The target is a type II toxin-antitoxin system VapC family toxin from Actinomycetota.

Target sequence: MARTLDEGRLILNPVVYSEVSVGFASIESLDEALPPEDYEREDVPFEAAFLAGKAFLAYRKRGGEKRSPLPDFFIGAHAAVRKYRLLTRDTTRYRAYFPTVELIAP

Starting nanobody, numbered sequentially along the chain: QVQLVESGGGLVRPGGSLRLSCAASGSISLILGSGWYRQAPGKQRELVARITLVGRTAYADSVKGRFTISRDNAKNAVYLQMNSLKPEDTAVYYCNALILGDRYELYWGQGTQVTVSS

This is the structural model for those sequences.
């Protein structure tokens, strides 16, 4: 969930959308709850996908057990590439792998 | 864990008013978006009003001009002011909220009955 509070914009990418979707029975109900007018949808840029892969490589070198890039790496990389502030309560991983991203912890 | 608790329902005569409240309890949370829904017997649940994190609202056509959704971030609460109530507004009213915790989670309240009857 990438945010820019300076403009009041709320940015979702497909990875955040997927995570949110767990609580919804249909696309229609999710779109009703998170309308595109207020929750701007932006694809993950390929530059960010590449950075997510590099964050995953660092994670593996530090002994991480997952065999594929974690969703948080795509989210953090998207914010890093676009210089968005990131709204999250889970700050430890983002600080470790994306230290230049400003976090907004509610 | 977070719980949503609705209150303010009841019996009211046509033309009357009610104010529904939806309060989030538990650890402090950020409400990313919230809405009020209603379900009359034998009917599907329908959206009545929604409000986003930035305060933008939307309403079902059947309630526009009569109902107002609002939020109080300090109290982690969302409200539905219902004016000029009609018998057709009779339903169980549910709130939901998409809340940022460890992950994004959608919570539903258990509902409050609104009955508009002479």
């Amino acid at each position: 969930m990438a945010r820019t509070l300076d403009e009041g914009r709320l940015i979702l990418n497909p990875v955040v959308y997927s995570e949110v979707s767990v609580g919804f029975a249909s696309i229609e109900s999710l779109d009703e709850a998170l309308p595109p007018e207020d929750y701007e949808r932006e694809d993950v840029p390929f530059e960010a996908a590449f950075l997510a892969g590099k964050a995953f490589l660092a994670y593996r070198k530090r002994g991480g057990e997952k065999r594929s890039p974690l969703p948080d790496f795509f989210i953090g990389a998207h914010a890093a590439v676009r210089k968005y502030r990131l709204l999250t309560r889970d700050t430890t991983r983002y600080r470790a792998y994306f230290p230049t991203v400003e976090l907004i912890a509610p | 864990q977070v719980q949503l608790v609705e209150s303010g329902g009841g019996l009211v005569r046509p033309g009357g008013s009610l104010r529904l409240s939806c309060a989030a309890s538990g650890s402090i949370s950020l409400i990313l978006g919230s809405g009020w829904y209603r379900q009359a017997p034998g009917k599907q649940r329908e959206l009545v009003a929604r409000i986003t994190l930035v305060g933008r609202t939307a309403y079902a056509d059947s309630v526009k001009g009569r109902f107002t959704i609002s939020r109080d971030n300090a109290k982690n609460a969302v409200y539905l002011q219902m004016n000029s109530l009609k018998p057709e507004d009779t339903a169980v009213y549910y709130c939901n909220a998409l809340i940022l915790g460890d992950r994004y989670e959608l919570y539903w309240g258990q509902g409050t009955q609104v009955t508009v009857s002479s």

Every structure here is a model, and each gain, loss or tie in binding is computed, not measured.

What would you expect if the binder took the mutation Y104W, in CDR3? Expect roughly unchanged binding. Y104 rests on the target's V16 and V20, and tryptophan also reaches L10. But binder L30 loses target L87, and binder L98 loses target L34, so gains and losses may cancel. The starting design remains the parent.

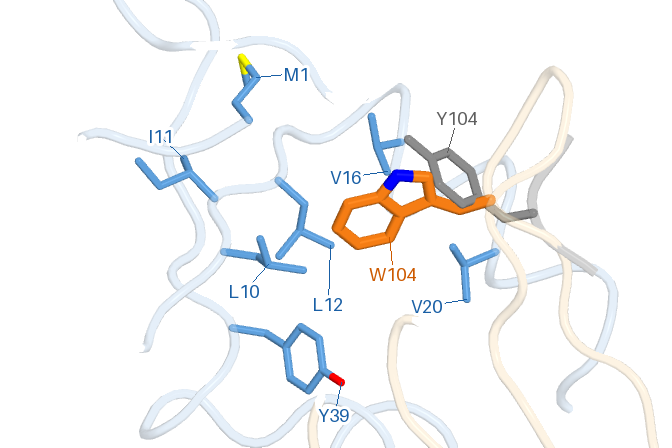
Y104W near target L10, V16 and V20, with the old side chain gray, the new one orange and target residues blue. Dashes in these pictures mark polar contacts in a single prediction; a bond that most other predictions lack is treated as absent in the text.

Suppose the parent acquires T52I, in CDR2: which way would binding move? Downward, the model says. T52 lies against the target's D38 and Y39, whereas the mutant cannot be placed reliably. Isoleucine may be too bulky here, and we keep threonine.

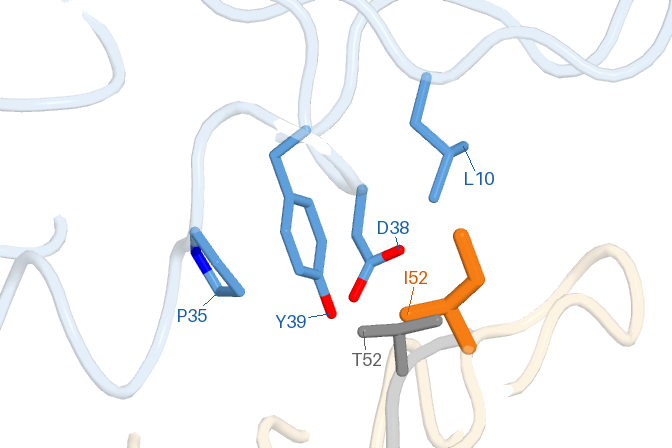
T52I with target P35, D38 and Y39.

By your best estimate, does L100R in CDR3 strengthen, weaken or preserve binding? It weakens it, by this estimate. L100 nestles against the target's L87 and P106, while arginine leaves the binding mode uncertain. A charge probably suits that nonpolar patch poorly, so leucine stays.

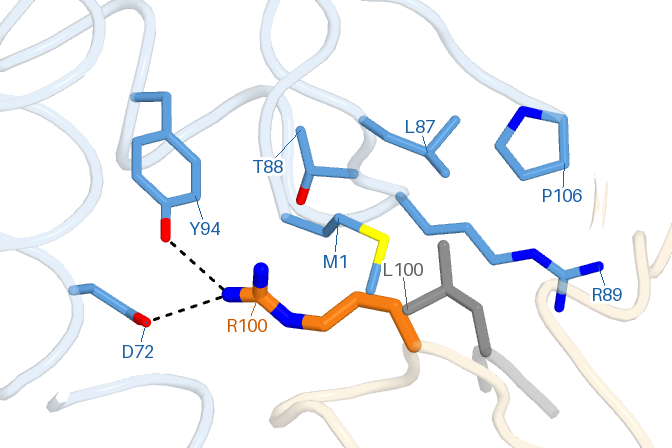
L100R with target L87, R89 and P106.

Would L98I, also in CDR3, be worth keeping? Yes, predicted binding improves. Isoleucine retains leucine's contacts with the target's V20 and L34 and adds F24, perhaps because branching nearer the backbone fits this hydrophobic surface better. Elsewhere, binder S27 gains a hydrogen bond to target R89, and binder L32 settles against target L34 and Y39. This mutant becomes the parent.

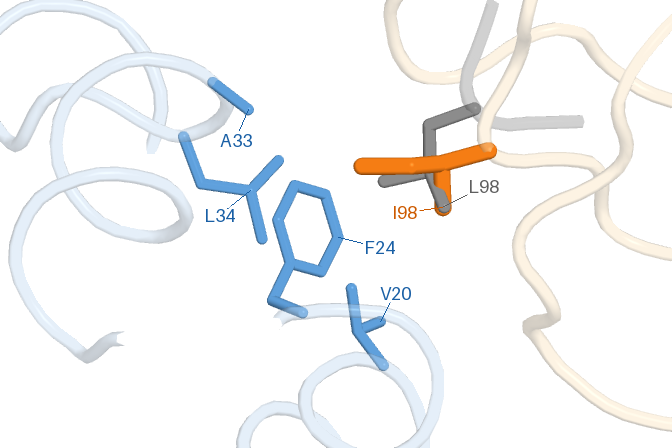
L98I with target V20, F24 and L34.

Does R50S in CDR2 give better affinity than the parent has? No, the computed affinity is about equal. R50 leans on the target's E32 and hydrogen-bonds to its backbone, while serine only grazes it. Those contacts seem to contribute little, but with nothing gained, arginine stays.

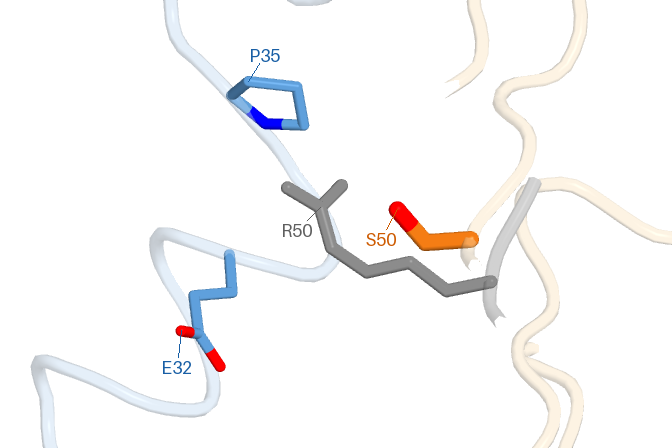
R50S with target E32 and P35.

What would you expect from Y104W now that the parent carries I98? Expect stronger binding, probably. Tyrosine here touches the target's M1, V16 and V20 and hydrogen-bonds to the backbone of M1 and L87. Tryptophan gives up those bonds but spreads across L10, L12, V16, V20, L34 and Y39, a hydrophobic pocket suited to its broad ring.

Binder L32 loses some packing, while binder V54 meets target G8 and binder G101 pairs backbone to backbone with target R89. We carry W104 forward. The same mutation was neutral before, so its value appears to depend on its neighbors.

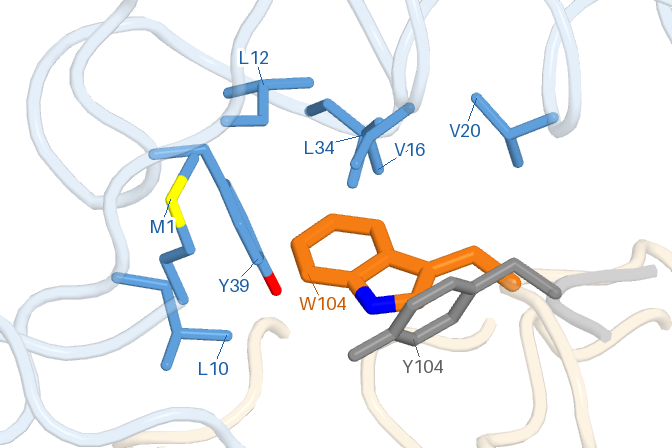
Y104W with target L10, L12, V16, V20, L34 and Y39.

If the parent acquires L106F in CDR3, where does binding go? Sharply downward, by prediction. Both side chains sit on the target's G23 and F24, but binder I98 now loses F24, and binder T52 and L100 lose target P35 and R89 respectively. The ring may push the surfaces out of register, and new salt bridges from binder D102 and R103 do not compensate. We drop this mutant.

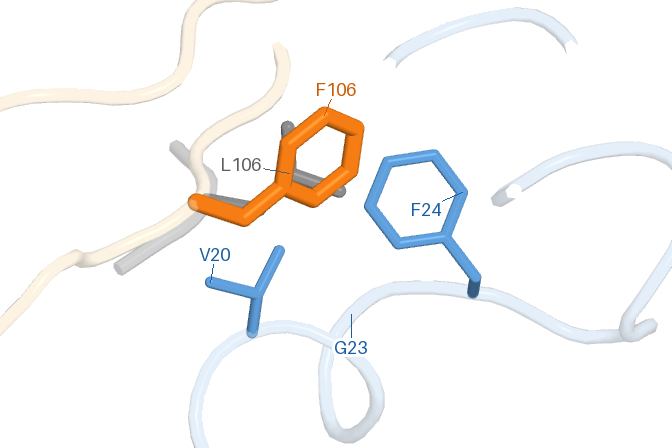
L106F with target V20, G23 and F24.

How would you estimate T52V and L106I together? They strengthen binding, by this estimate. V52 keeps threonine's packing on the target's P35, D38 and Y39, without the hydrogen bond to D38. I106 holds on to G23 and F24 and adds V20.

Binder R103 gains target P71 and a salt bridge to D72, and binder D102 a backbone hydrogen bond to target T88, though some packing is lost elsewhere. Compact, branched side chains plausibly suit both sites, but neither mutation can be credited alone. Both enter the parent.

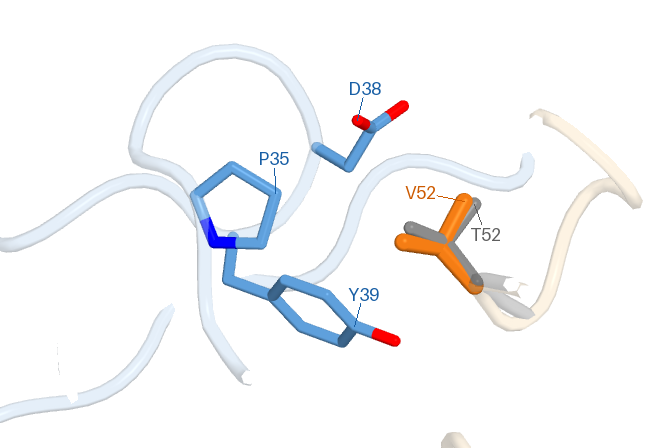
T52V with target P35, D38 and Y39.

Is L53H in CDR2 worth adopting? Not especially; modelled binding barely changes. Histidine, like leucine, touches the target's L10 and keeps a backbone hydrogen bond to Y39, and it adds some packing on Y39. That bond needs no particular side chain, which may explain the tolerance. Leucine stays.

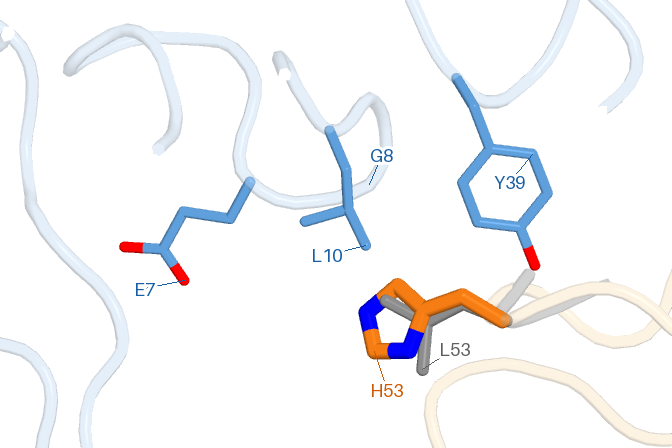
L53H with target L10 and Y39.

Do L30I in CDR1 and V52L together improve on the parent's affinity? No, predicted affinity is far poorer. L30 rests on the target's P106, and V52 on P35, D38 and Y39, but the mutant yields no trustworthy arrangement. Crowding at 52 would agree with the T52I result, although L30I could equally be responsible. Neither is kept.

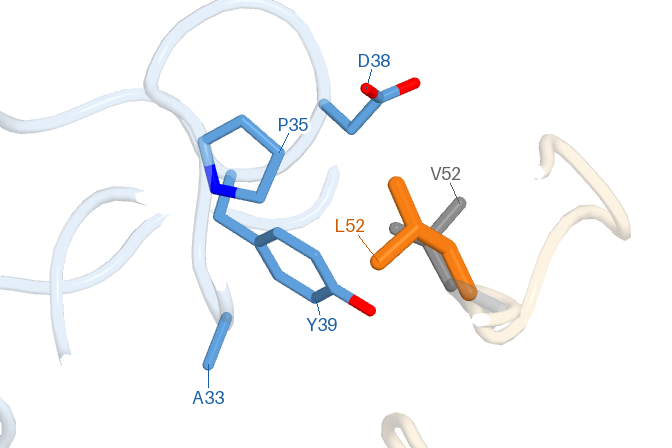
V52L with target P35, D38 and Y39.

What would you expect from L32P in CDR1? Expect much weaker binding, most likely. The backbone of L32 hydrogen-bonds to the target's Y39, and with proline the model finds no dependable fit. Proline lacks an amide hydrogen and restricts the backbone, either of which could disrupt that link. The parent stands.

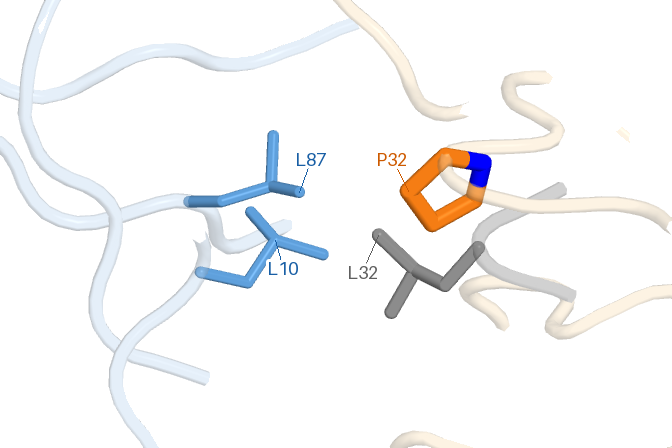
L32P with target L10 and L87.

Imagine the parent with N96L, at the base of CDR3: which way does binding move? Downward, in the prediction. Asparagine only brushes the target's F24, whereas leucine packs against it. Binder Y37 and W104 also gain contacts, yet binder I98 loses target V20. That loss may matter, but the contacts do not clearly explain the decline. We retain asparagine.

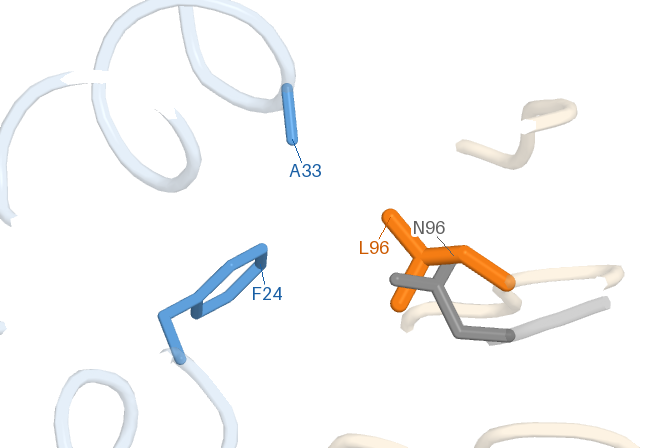
N96L with target F24 and A33.

What is your estimate for W104E? It weakens binding greatly, by this estimate. Tryptophan covers the target's L10, L12, V16, V20 and Y39. Glutamate keeps only V16 of these, turns to M1, and brings its negative charge close to E19. The backbone hydrogen bonds from binder S27 and G101 to target R89 also vanish. An emptied pocket and charge repulsion are the likely causes, and tryptophan stays.

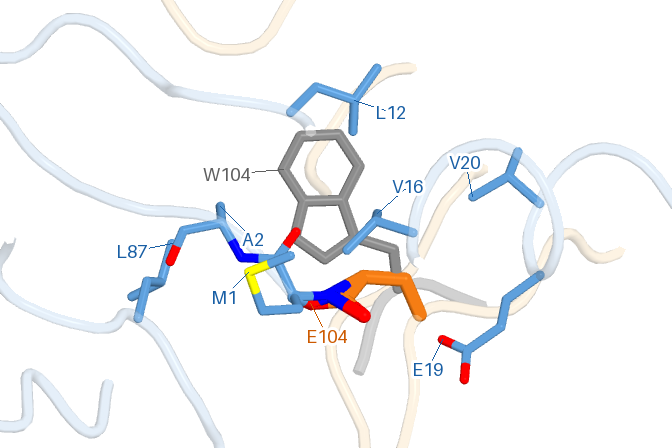
W104E with target M1, L12, V16, E19 and V20.

Would S29D in CDR1 earn its place? No, computed binding declines steeply. Serine lies against the target's R89; aspartate forms a salt bridge with it and also touches P106. However, binder S27 loses its backbone hydrogen bond to R89. Burying a charge may cost more than the bridge repays, though the contacts leave so large a drop unexplained. We keep serine.

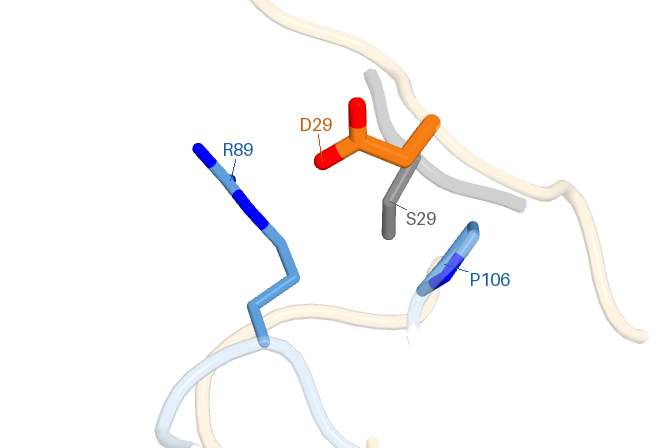
S29D with target R89 and P106.

Do S27G in CDR1 and R56N in CDR2 raise affinity above the parent's? No, predicted affinity is about equal. Glycine gives up serine's hydrogen bonds to the target's R89, and asparagine replaces a salt bridge to D38 with a hydrogen bond. These polar links seem dispensable, perhaps because water competes for them. The parent is unchanged.

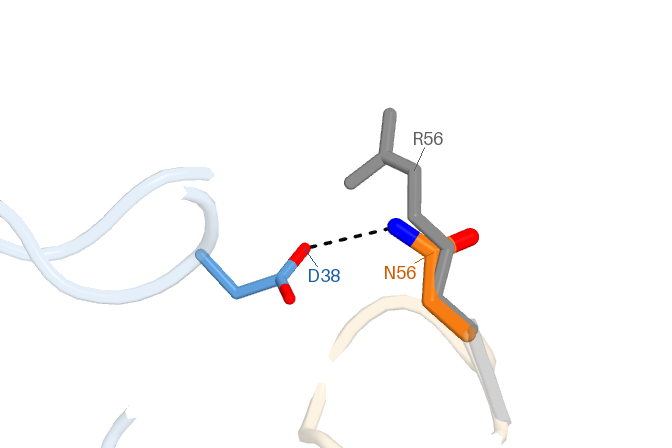
R56N with target D38.

What would you expect from S27T alone? Expect much the same binding. Threonine trades serine's hydrogen bonds to the target's R89 for simple packing against it. This again suggests that position 27 is permissive, and serine remains.

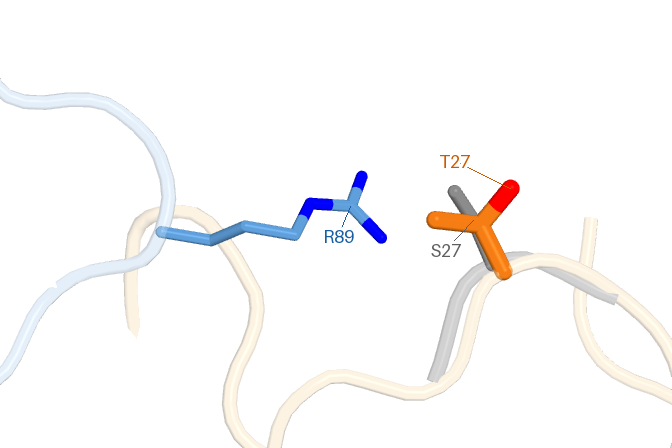
S27T with target R89.

If the parent acquires G33A in CDR1 along with I106F, where does binding go? Downward, the model predicts. Binder position 33 only skims the target's Y39 as glycine, and its A33, L34 and Y39 as alanine. F106 keeps the target's V20 and G23 but exchanges F24 for V22, while binder I98 picks up F24. Phenylalanine at 106 fared badly before, making it a suspect, but the two mutations are not separated here. Both are discarded.

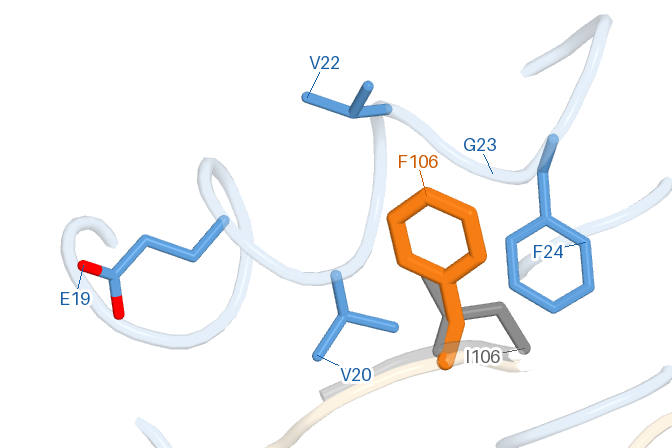
I106F with target V20, V22, G23 and F24.

The best design overall carries T52V, L98I, Y104W and L106I. It is predicted to bind far better than the start, with a confidently modelled interface.

Final sequence: QVQLVESGGGLVRPGGSLRLSCAASGSISLILGSGWYRQAPGKQRELVARIVLVGRTAYADSVKGRFTISRDNAKNAVYLQMNSLKPEDTAVYYCNAIILGDRWEIYWGQGTQVTVSS

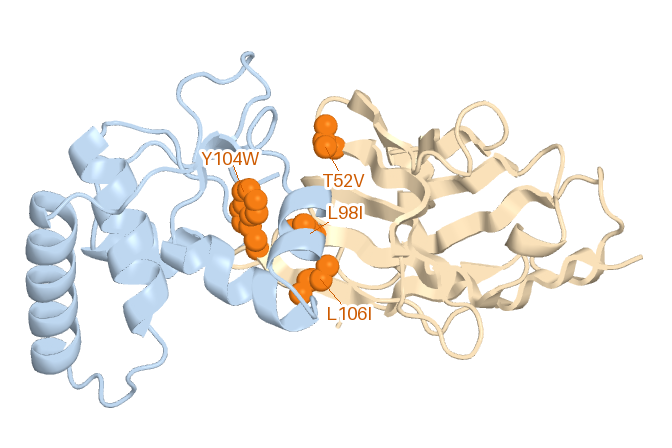
The final complex, with the target pale blue, the binder pale orange and side chains that differ from the start as orange spheres.

So what does this target want? The predictions favor closely fitted hydrophobic side chains in CDR3. That means tryptophan at binder position 104, alongside I98, for the pocket of target L10, L12, V16, V20 and Y39. It means isoleucine at 98 against V20 and L34, an aliphatic residue at 106 over G23 and F24, and leucine at 100 against L87 and P106.

They also favor a small branched residue at binder position 52 and an undisturbed backbone at 32, both facing target Y39. Binder R103 makes salt bridges to target E19 and D72, though its importance is untested. Binder positions 27, 50, 53 and 56 tolerate the changes tried.

The predictions argue against charge at 100 or 104, aspartate at 29, proline at 32, leucine at 96, phenylalanine at 106 and extra bulk at 52. They favor a new contact only when the rest of the interface still fits.